The target is a YdhG-like domain-containing protein from Mucilaginibacter.

Target sequence: MSAKKVKFETVDEYISAFPQTIRETLEKVRHTIQKTAPDALETISYQIPAFTYGRVMLYFAAYKNHYSLTIPHPGKVLETFKDELSVYDISKSTIRFPIDHPFPFDLLASISRFRMEECREK

Starting nanobody, numbered sequentially along the chain: QVQLQESGGGLVQAGGSLRLSCAASGSIFDEFLWTWYRQAPGKQREWVATMISEYITLYASSVEGRFTLSRDNAKNTVYLQMNSLKPEDTAVYYCNLESFDGDYWGQGTQVTVSS

Backbone model:
């Protein structure tokens, strides 16, 4: 294994690098997106999980104290879901969900469905 | 807007240690990827290490076990602790900060390891 350049190539590899409780939440996030956006392709971009349909639909990741969901421009996710997202820390295209709170899987599903439709449109 | 400044380079004898710092200013978030690259004279720039998150740090095989990345979030600074240095580690070391909105580079800091 000497001289091997180590980078994540799959979402499975990324998720496996975390402690068990974080892995469980990341798998549920992954599954929720797969279920609500079945035509999206799963990949790694910027060394974190991404889903694409023609363009990047969203990225998701875990950090020390939060999970992140990033919705690249252009799009209206943050505007459309502003009331539901008002309790979360948001910067530009990234929504941060505290690890010590229940992850809002139903909201994720709604966002993913909306964003998938945006990516289908031209 | 992000600006990066590397420091901590210098001349050291083989077997010695150095700690490089990369201080970032501007809008810095946990989602940024912190990477060190290095470039020796006449060679292509090579990847050294990346911190994806505080849980996940990746190293080139040539430095694994000798180099350690760490982060001080209060100072917006990443450190590269370089131990058991070899003459082959001689290079200009560059800090890179990658985000969805941009790709930022420092000016580089020279590391010279003498035999």
């Amino acid at each position: 294994m000497s001289a091997k350049k180590v980078k994540f190539e799959t979402v499975d590899e990324y998720i496996s690098a975390f402690p068990q409780t974080i892995r469980e939440t990341l798998e549920k996030v992954r599954h929720t997106i797969q279920k609500t956006a079945p035509d999206a392709l799963e990949t790694i971009s910027y060394q974190i999980p991404a889903f694409t349909y023609g363009r990047v639909m969203l990225y998701f990741a875990a950090y020390k104290n939060h999970y992140s969901l990033t919705i690249p421009h252009p799009g209206k996710v943050l505007e459309t879901f502003k009331d539901e997202l008002s309790v979360y820390d948001i910067s530009k295209s990234t929504i941060r969900f505290p690890i010590d709170h229940p992850f809002p899987f139903d909201l994720l599903a709604s966002i993913s469905r909306f964003r998938m439709e945006e990516c289908r449109e031209k | 807007q992000v600006q990066l400044q590397e420091s901590g380079g210098g001349l050291v004898q083989a077997g010695g240690s150095l700690r490089l710092s990369c201080a970032a200013s501007g809008s810095i978030f946990d989602e940024f990827l912190w990477t060190w690259y290095r470039q020796a004279p006449g060679k292509q720039r090579e990847w050294v290490a990346t911190m994806i998150s505080e849980y996940i740090t990746l190293y080139a095989s040539s430095v694994e076990g000798r180099f350690t990345l760490s982060r001080d979030n209060a100072k917006n600074t990443v450190y590269l602790q370089m131990n058991s240095l070899k003459p082959e580690d001689t290079a200009v070391y560059y800090c890179n900060l990658e985000s969805f909105d941009g790709d930022y580079w420092g000016q580089g800091t020279q590391v010279t390891v003498s035999s």

All structures here were modeled rather than measured, so every effect on binding is a prediction.

The first mutant combined Phe29 to Leu with Asp30 to Gly in the binder's CDR1, and computed binding went down. Phe29 had rested against target Ser91 and Arg96, and Asp30 against target Tyr63 and His66; the smaller replacements only grazed Arg96 and Tyr63. Binder Glu31 also lost its hydrogen bond to target Ser68. Either substitution could have been responsible.

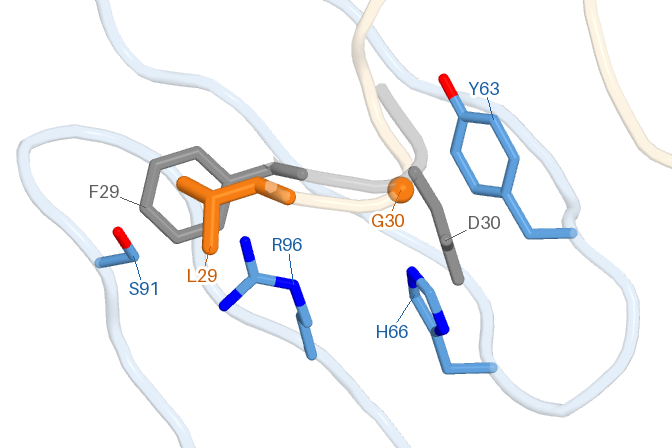
Phe29 to Leu and Asp30 to Gly near target Tyr63, His66, Ser91 and Arg96, with old side chains gray, new ones orange and target residues blue. In every panel, a dashed line is a polar contact in that particular model; the description keeps to bonds found in a majority of the models.

Asp101 to Phe, in CDR3, was predicted to stabilize the complex and became the running best. The aspartate had hardly reached target Lys92, whereas the ring lay against it, plausibly using the lysine's long aliphatic stem. Binder Phe29 also picked up Lys92 and Leu33 reached target Gln47, although Trp47 and Ile56 lost contact with target Lys5 and Tyr14, respectively.

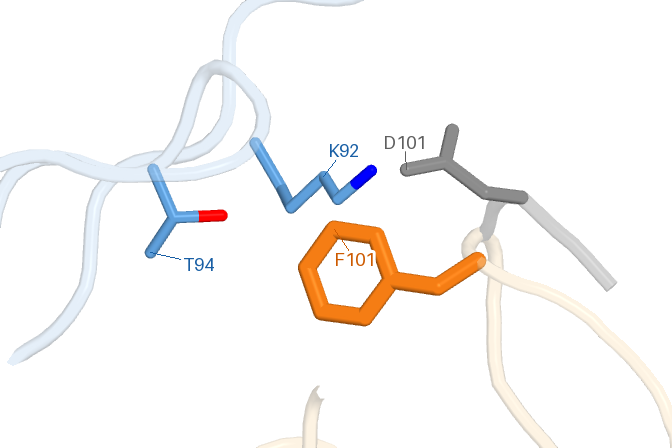
Asp101 to Phe beside target Lys92 and Thr94.

Next door, Gly102 to Asp left computed binding essentially unchanged and was not kept. The glycine had no lasting contact, and the aspartate formed a salt bridge with target Lys92. Surface ion pairs often barely repay the cost of shedding water, which may explain the lack of gain.

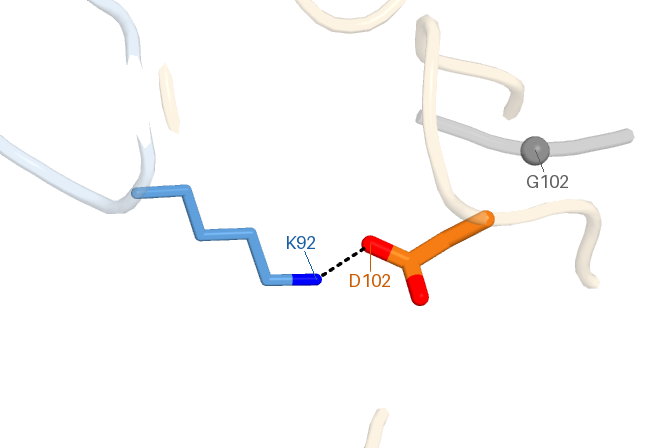
Gly102 to Asp beside target Lys92.

A CDR2 mutant, Glu54 to Asp with Leu58 to Val, scored level with the running best and was set aside. The shorter acid still met target Lys64, while position 58 traded target Val6 for Lys7. Binder Trp47 gained target Lys4 and Lys5, suggesting that the target's N-terminal stretch could rearrange at little cost.

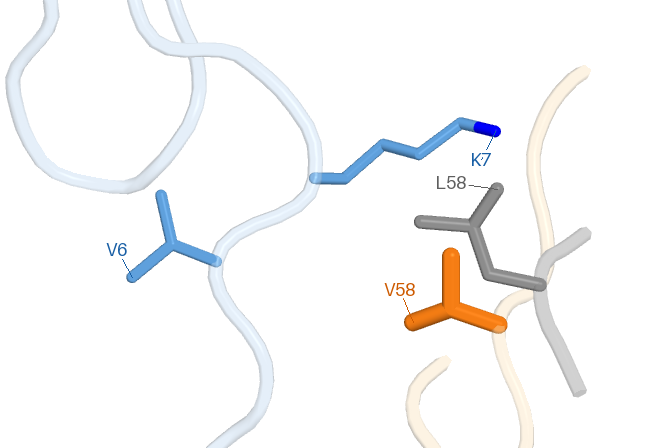
Leu58 to Val near target Val6 and Lys7.

Phe29 to His made no appreciable difference to computed binding, so Phe29 stayed. The histidine gave up target Ser91 and Lys92 and only brushed Arg96, while binder Trp47 and Phe100 gained target Lys4 and Ile48. The phenyl ring's contacts were apparently dispensable or compensated.

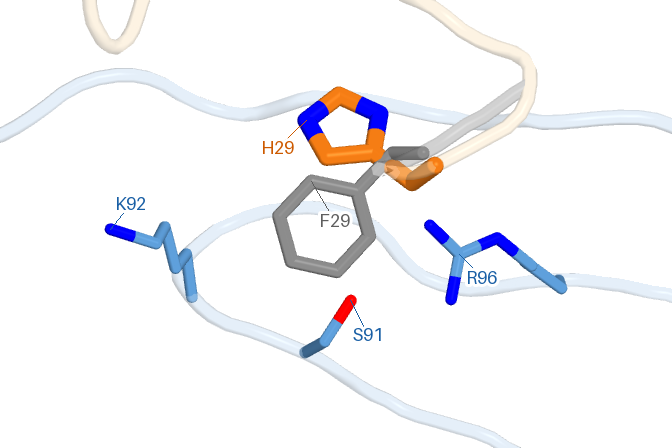
Phe29 to His near target Ser91, Lys92 and Arg96.

Tyr55 to Ser in CDR2, paired with Ser99 to Lys in CDR3, was predicted to destabilize the complex. Tyr55 had nestled among target Phe18, Pro19, Tyr63 and Lys64, and serine held none of them. Ser99 had only skimmed target Tyr46, while the lysine brought positive charge close to target Lys92. The binder also shifted, and lost packing and repulsion could both have contributed.

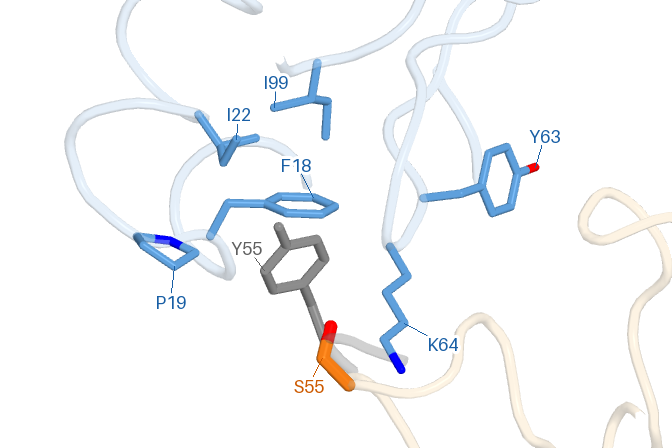
Tyr55 to Ser with target Phe18, Pro19, Ile22, Tyr63 and Lys64.

With Ser53 to Arg in CDR2, computed binding fell sharply. The serine had sat against target Tyr63, but the mutant could not be placed reliably, leaving no new contacts to interpret. A long, charged side chain may simply not fit there.

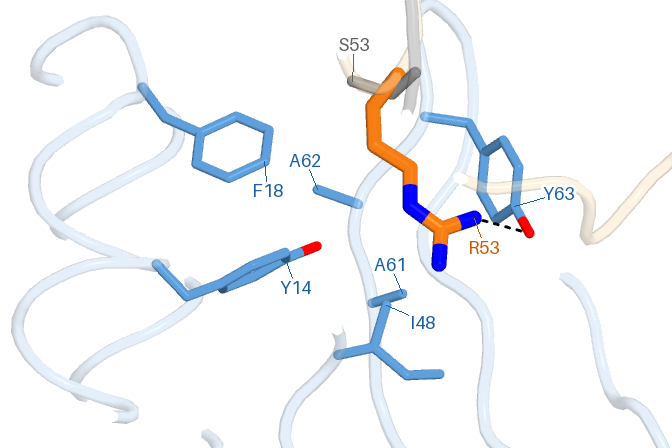
Ser53 to Arg near target Tyr14, Phe18, Ile48 and Tyr63.

Glu98 to Arg, in CDR3, scored above the running best and replaced it. Both side chains leaned on target Tyr46, and arginine's flat, cationic end can interact favorably with an aromatic ring. Binder Ile56 regained target Tyr14 and Phe100 gained target Ile48. Those same contacts had appeared with Gly102 to Asp without benefit, so they were probably not the whole explanation.

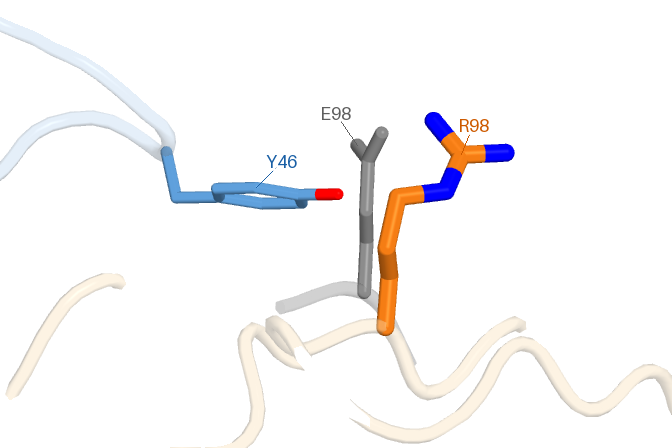
Glu98 to Arg beside target Tyr46.

Ser53 to Arg together with Tyr55 to Trp scored far below the new running best. The original pair had covered target Phe18, Pro19, Ile22, Tyr63 and Lys64, whereas the mutant had no dependable binding geometry. Since Arg53 alone had already been as disruptive, this said little about tryptophan.

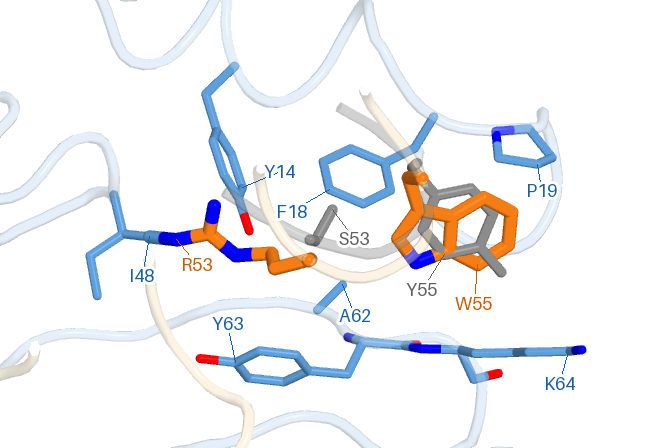
Ser53 to Arg and Tyr55 to Trp near target Phe18, Pro19, Tyr63 and Lys64.

Back in CDR1, Asp30 to Trp lowered computed binding. The indole kept target His66 but lost Tyr63, and binder Phe29 came away from target Ser91. Its bulk may have disturbed the seating of the loop.

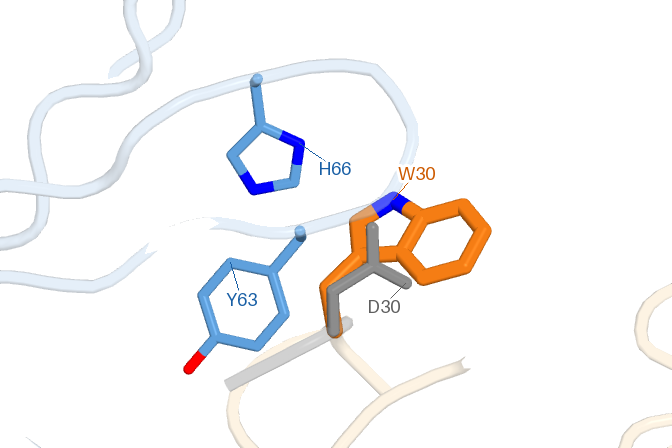
Asp30 to Trp beside target Tyr63 and His66.

Ile56 to Leu, in CDR2, was predicted to destabilize the complex. Isoleucine had touched target Phe8, Tyr14, Ala17 and Phe18, and leucine retained only Phe8 and Ala17. The two are equal in size and similarly hydrophobic, so the position of the branch probably mattered.

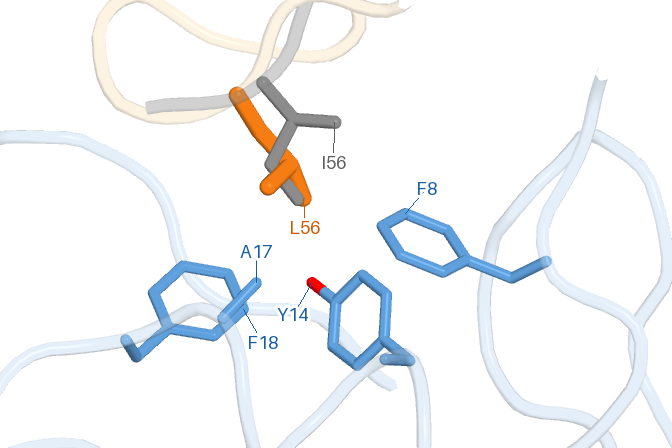
Ile56 to Leu among target Phe8, Tyr14, Ala17 and Phe18.

Glu31 to Tyr, in CDR1, sent computed binding down steeply. The glutamate had hydrogen-bonded to target His66 and Ser68, formed a salt bridge with Arg96 and lain against Tyr63 and Thr94. Tyrosine kept only the Thr94 contact. A neutral ring evidently could not stand in for a carboxylate with so many polar partners.

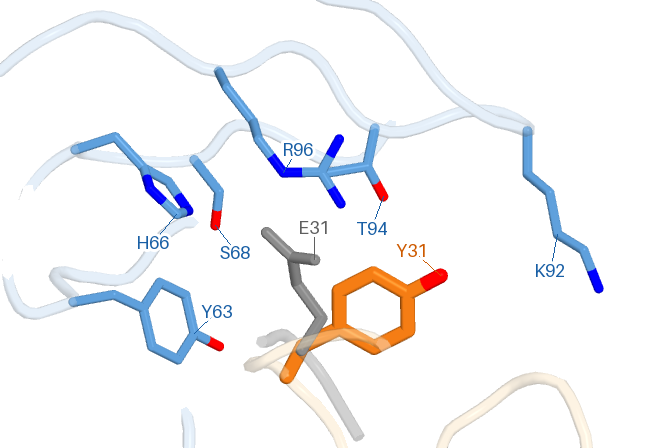
Glu31 to Tyr with target Tyr63, His66, Ser68, Thr94 and Arg96.

Leu33 to Gly, also in CDR1, scored far below the running best. The leucine had only a glancing contact with target Tyr46 in that model, and glycine had no persistent one, too small a change to explain the drop. Leu33 may support the neighboring loops, or glycine may have loosened the backbone.

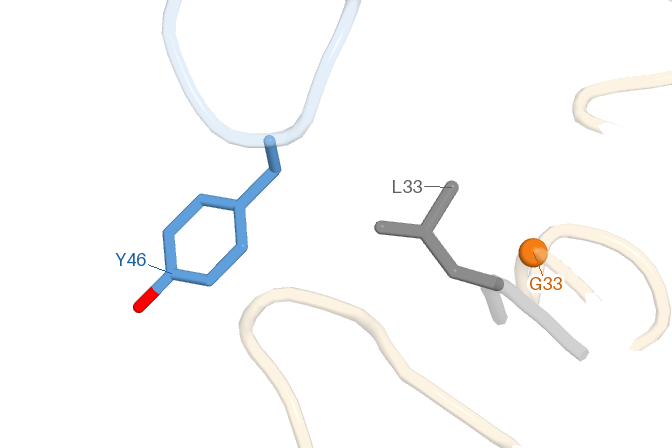
Leu33 to Gly beside target Tyr46.

For Phe100 to Arg in CDR3, computed binding held about steady, and phenylalanine was retained. Arginine preserved the contacts with target Tyr46, Ile48, Tyr59 and Thr70 and added hydrogen bonds to Tyr63 and Thr70. Possibly offsetting this, binder Phe29 lost target Ser91 and Lys92, and Asp30 lost target Tyr63.

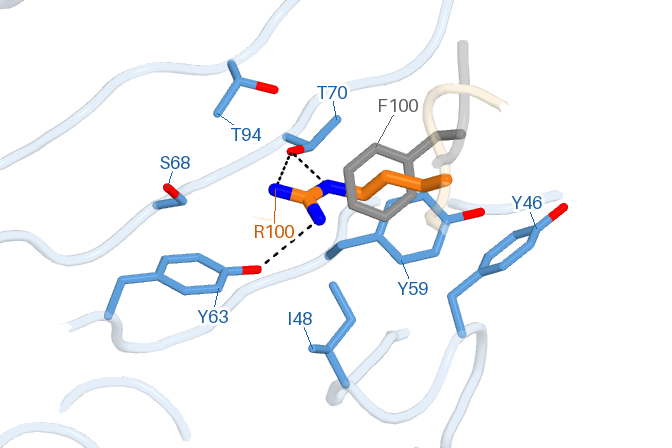
Phe100 to Arg among target Tyr46, Ile48, Tyr59, Tyr63 and Thr70.

Tyr55 to Asp brought computed binding down. The aspartate made no stable contact where the ring had met target Phe18, Pro19, Ile22, Tyr63 and Lys64, and binder Ser53 and Ile56 lost target Tyr63 and Tyr14. This single substitution suggested that the largely nonpolar patch needed a sizeable side chain, even with a lysine nearby.

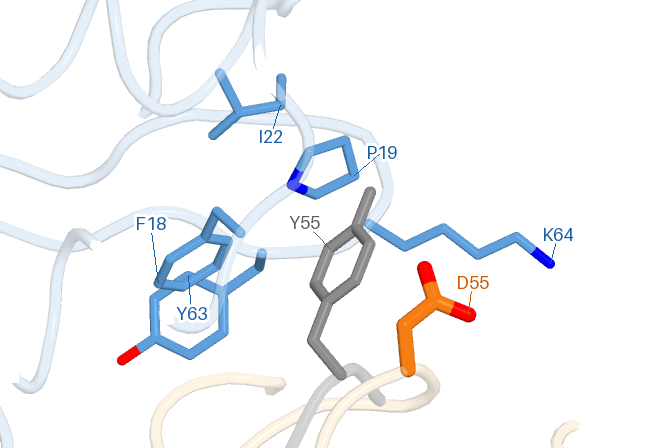
Tyr55 to Asp with target Phe18, Pro19, Ile22, Tyr63 and Lys64.

Tyr55 to Asn with Tyr59 to His, both in CDR2, was predicted to destabilize the complex severely. No trustworthy placement emerged. Binder Tyr59 had scarcely met target Val6, so the loss of the Tyr55 ring was the more obvious suspect, but the histidine may have deepened the drop.

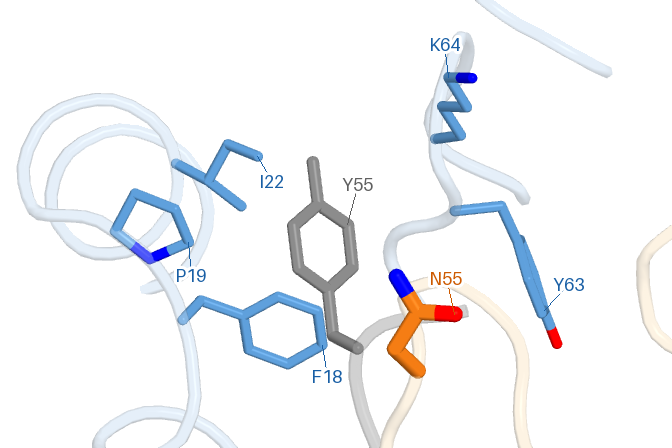
Tyr55 to Asn, laid onto the earlier design's pose, near target Phe18, Pro19, Ile22, Tyr63 and Lys64.

Phe29 to Tyr with Ser53 to Asn raised computed binding, and this mutant became the running best. Tyr29 kept target Ser91 but let go of Lys92, while Asn53 kept target Tyr63 and extended to Phe18. A modest, neutral enlargement may have filled space that could not take arginine, although neither substitution was tested alone.

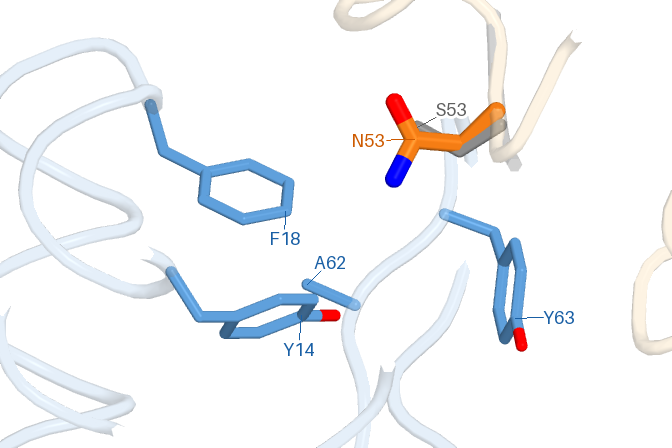
Ser53 to Asn near target Tyr14, Phe18, Ala62 and Tyr63.

Ile52 to Val in CDR2, combined with Gly102 to Asp, scored about the same as the running best and was not adopted. Valine kept target Gln47 but fell short of Phe8, and binder Trp47 lost target Val6. Asp102 again formed a salt bridge with target Lys92, and again the mutant showed no net gain.

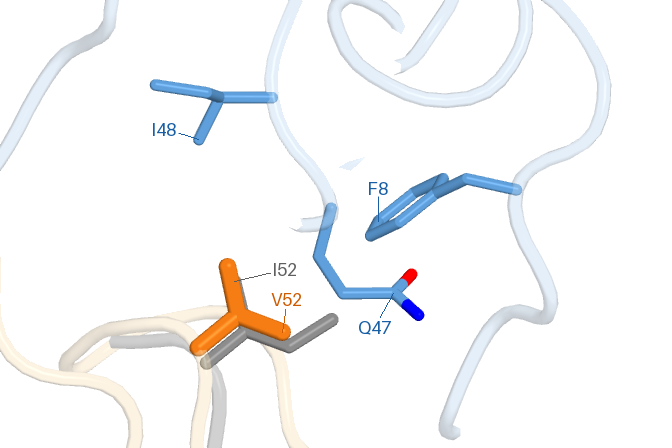
Ile52 to Val near target Phe8, Gln47 and Ile48.

Ile52 to Val with Phe101 to Asp likewise left computed binding about where it was, and the running best stood. The same contacts with target Phe8 and Val6 disappeared. The restored aspartate kept target Lys92 but lost Thr94, while binder Tyr29 gained target Arg96. The earlier advantage of Phe101 may therefore have depended on its surroundings, though the accompanying valine clouded the comparison.

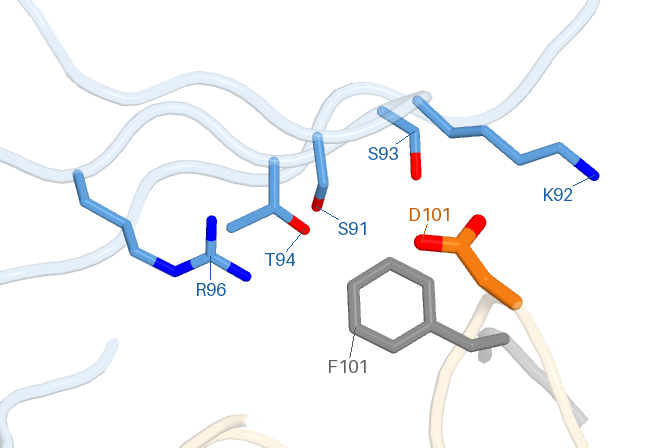
Phe101 to Asp near target Ser91, Lys92, Thr94 and Arg96.

The best design overall carried Phe29 to Tyr, Ser53 to Asn, Glu98 to Arg and Asp101 to Phe. Its computed binding was far above that of the starting nanobody, with moderate confidence in the modeled interface.

Final sequence: QVQLQESGGGLVQAGGSLRLSCAASGSIYDEFLWTWYRQAPGKQREWVATMINEYITLYASSVEGRFTLSRDNAKNTVYLQMNSLKPEDTAVYYCNLRSFFGDYWGQGTQVTVSS

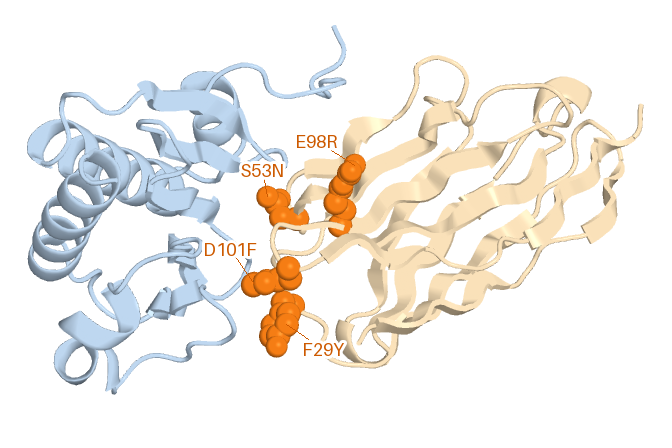
The final complex, with the target pale blue, the binder pale orange and the side chains that differ from the start as orange spheres.

Taken together, the predictions favored a binder anchored by both polar and nonpolar contacts. The polar anchor was Glu31, whose carboxylate engaged target His66, Ser68 and Arg96, with the small Asp30 beside it. The nonpolar anchor was the Tyr55 ring and the beta-branched Ile56, covering target Phe8, Ala17, Phe18, Pro19 and Ile22. A compact, neutral serine or asparagine suited position 53, and leucine was much preferred to glycine at 33. In CDR3, the models favored arginine at 98 against target Tyr46, accepted phenylalanine or arginine at 100, and gave more qualified support to phenylalanine at 101. Positions 29, 52, 54 and 58 appeared more forgiving, and a salt bridge from 102 to target Lys92 brought no predicted gain. The models argued against arginine at 53, small polar residues at 55, leucine at 56, bulky aromatics at 30 or 31 and, more tentatively, a lysine at 99 facing target Lys92.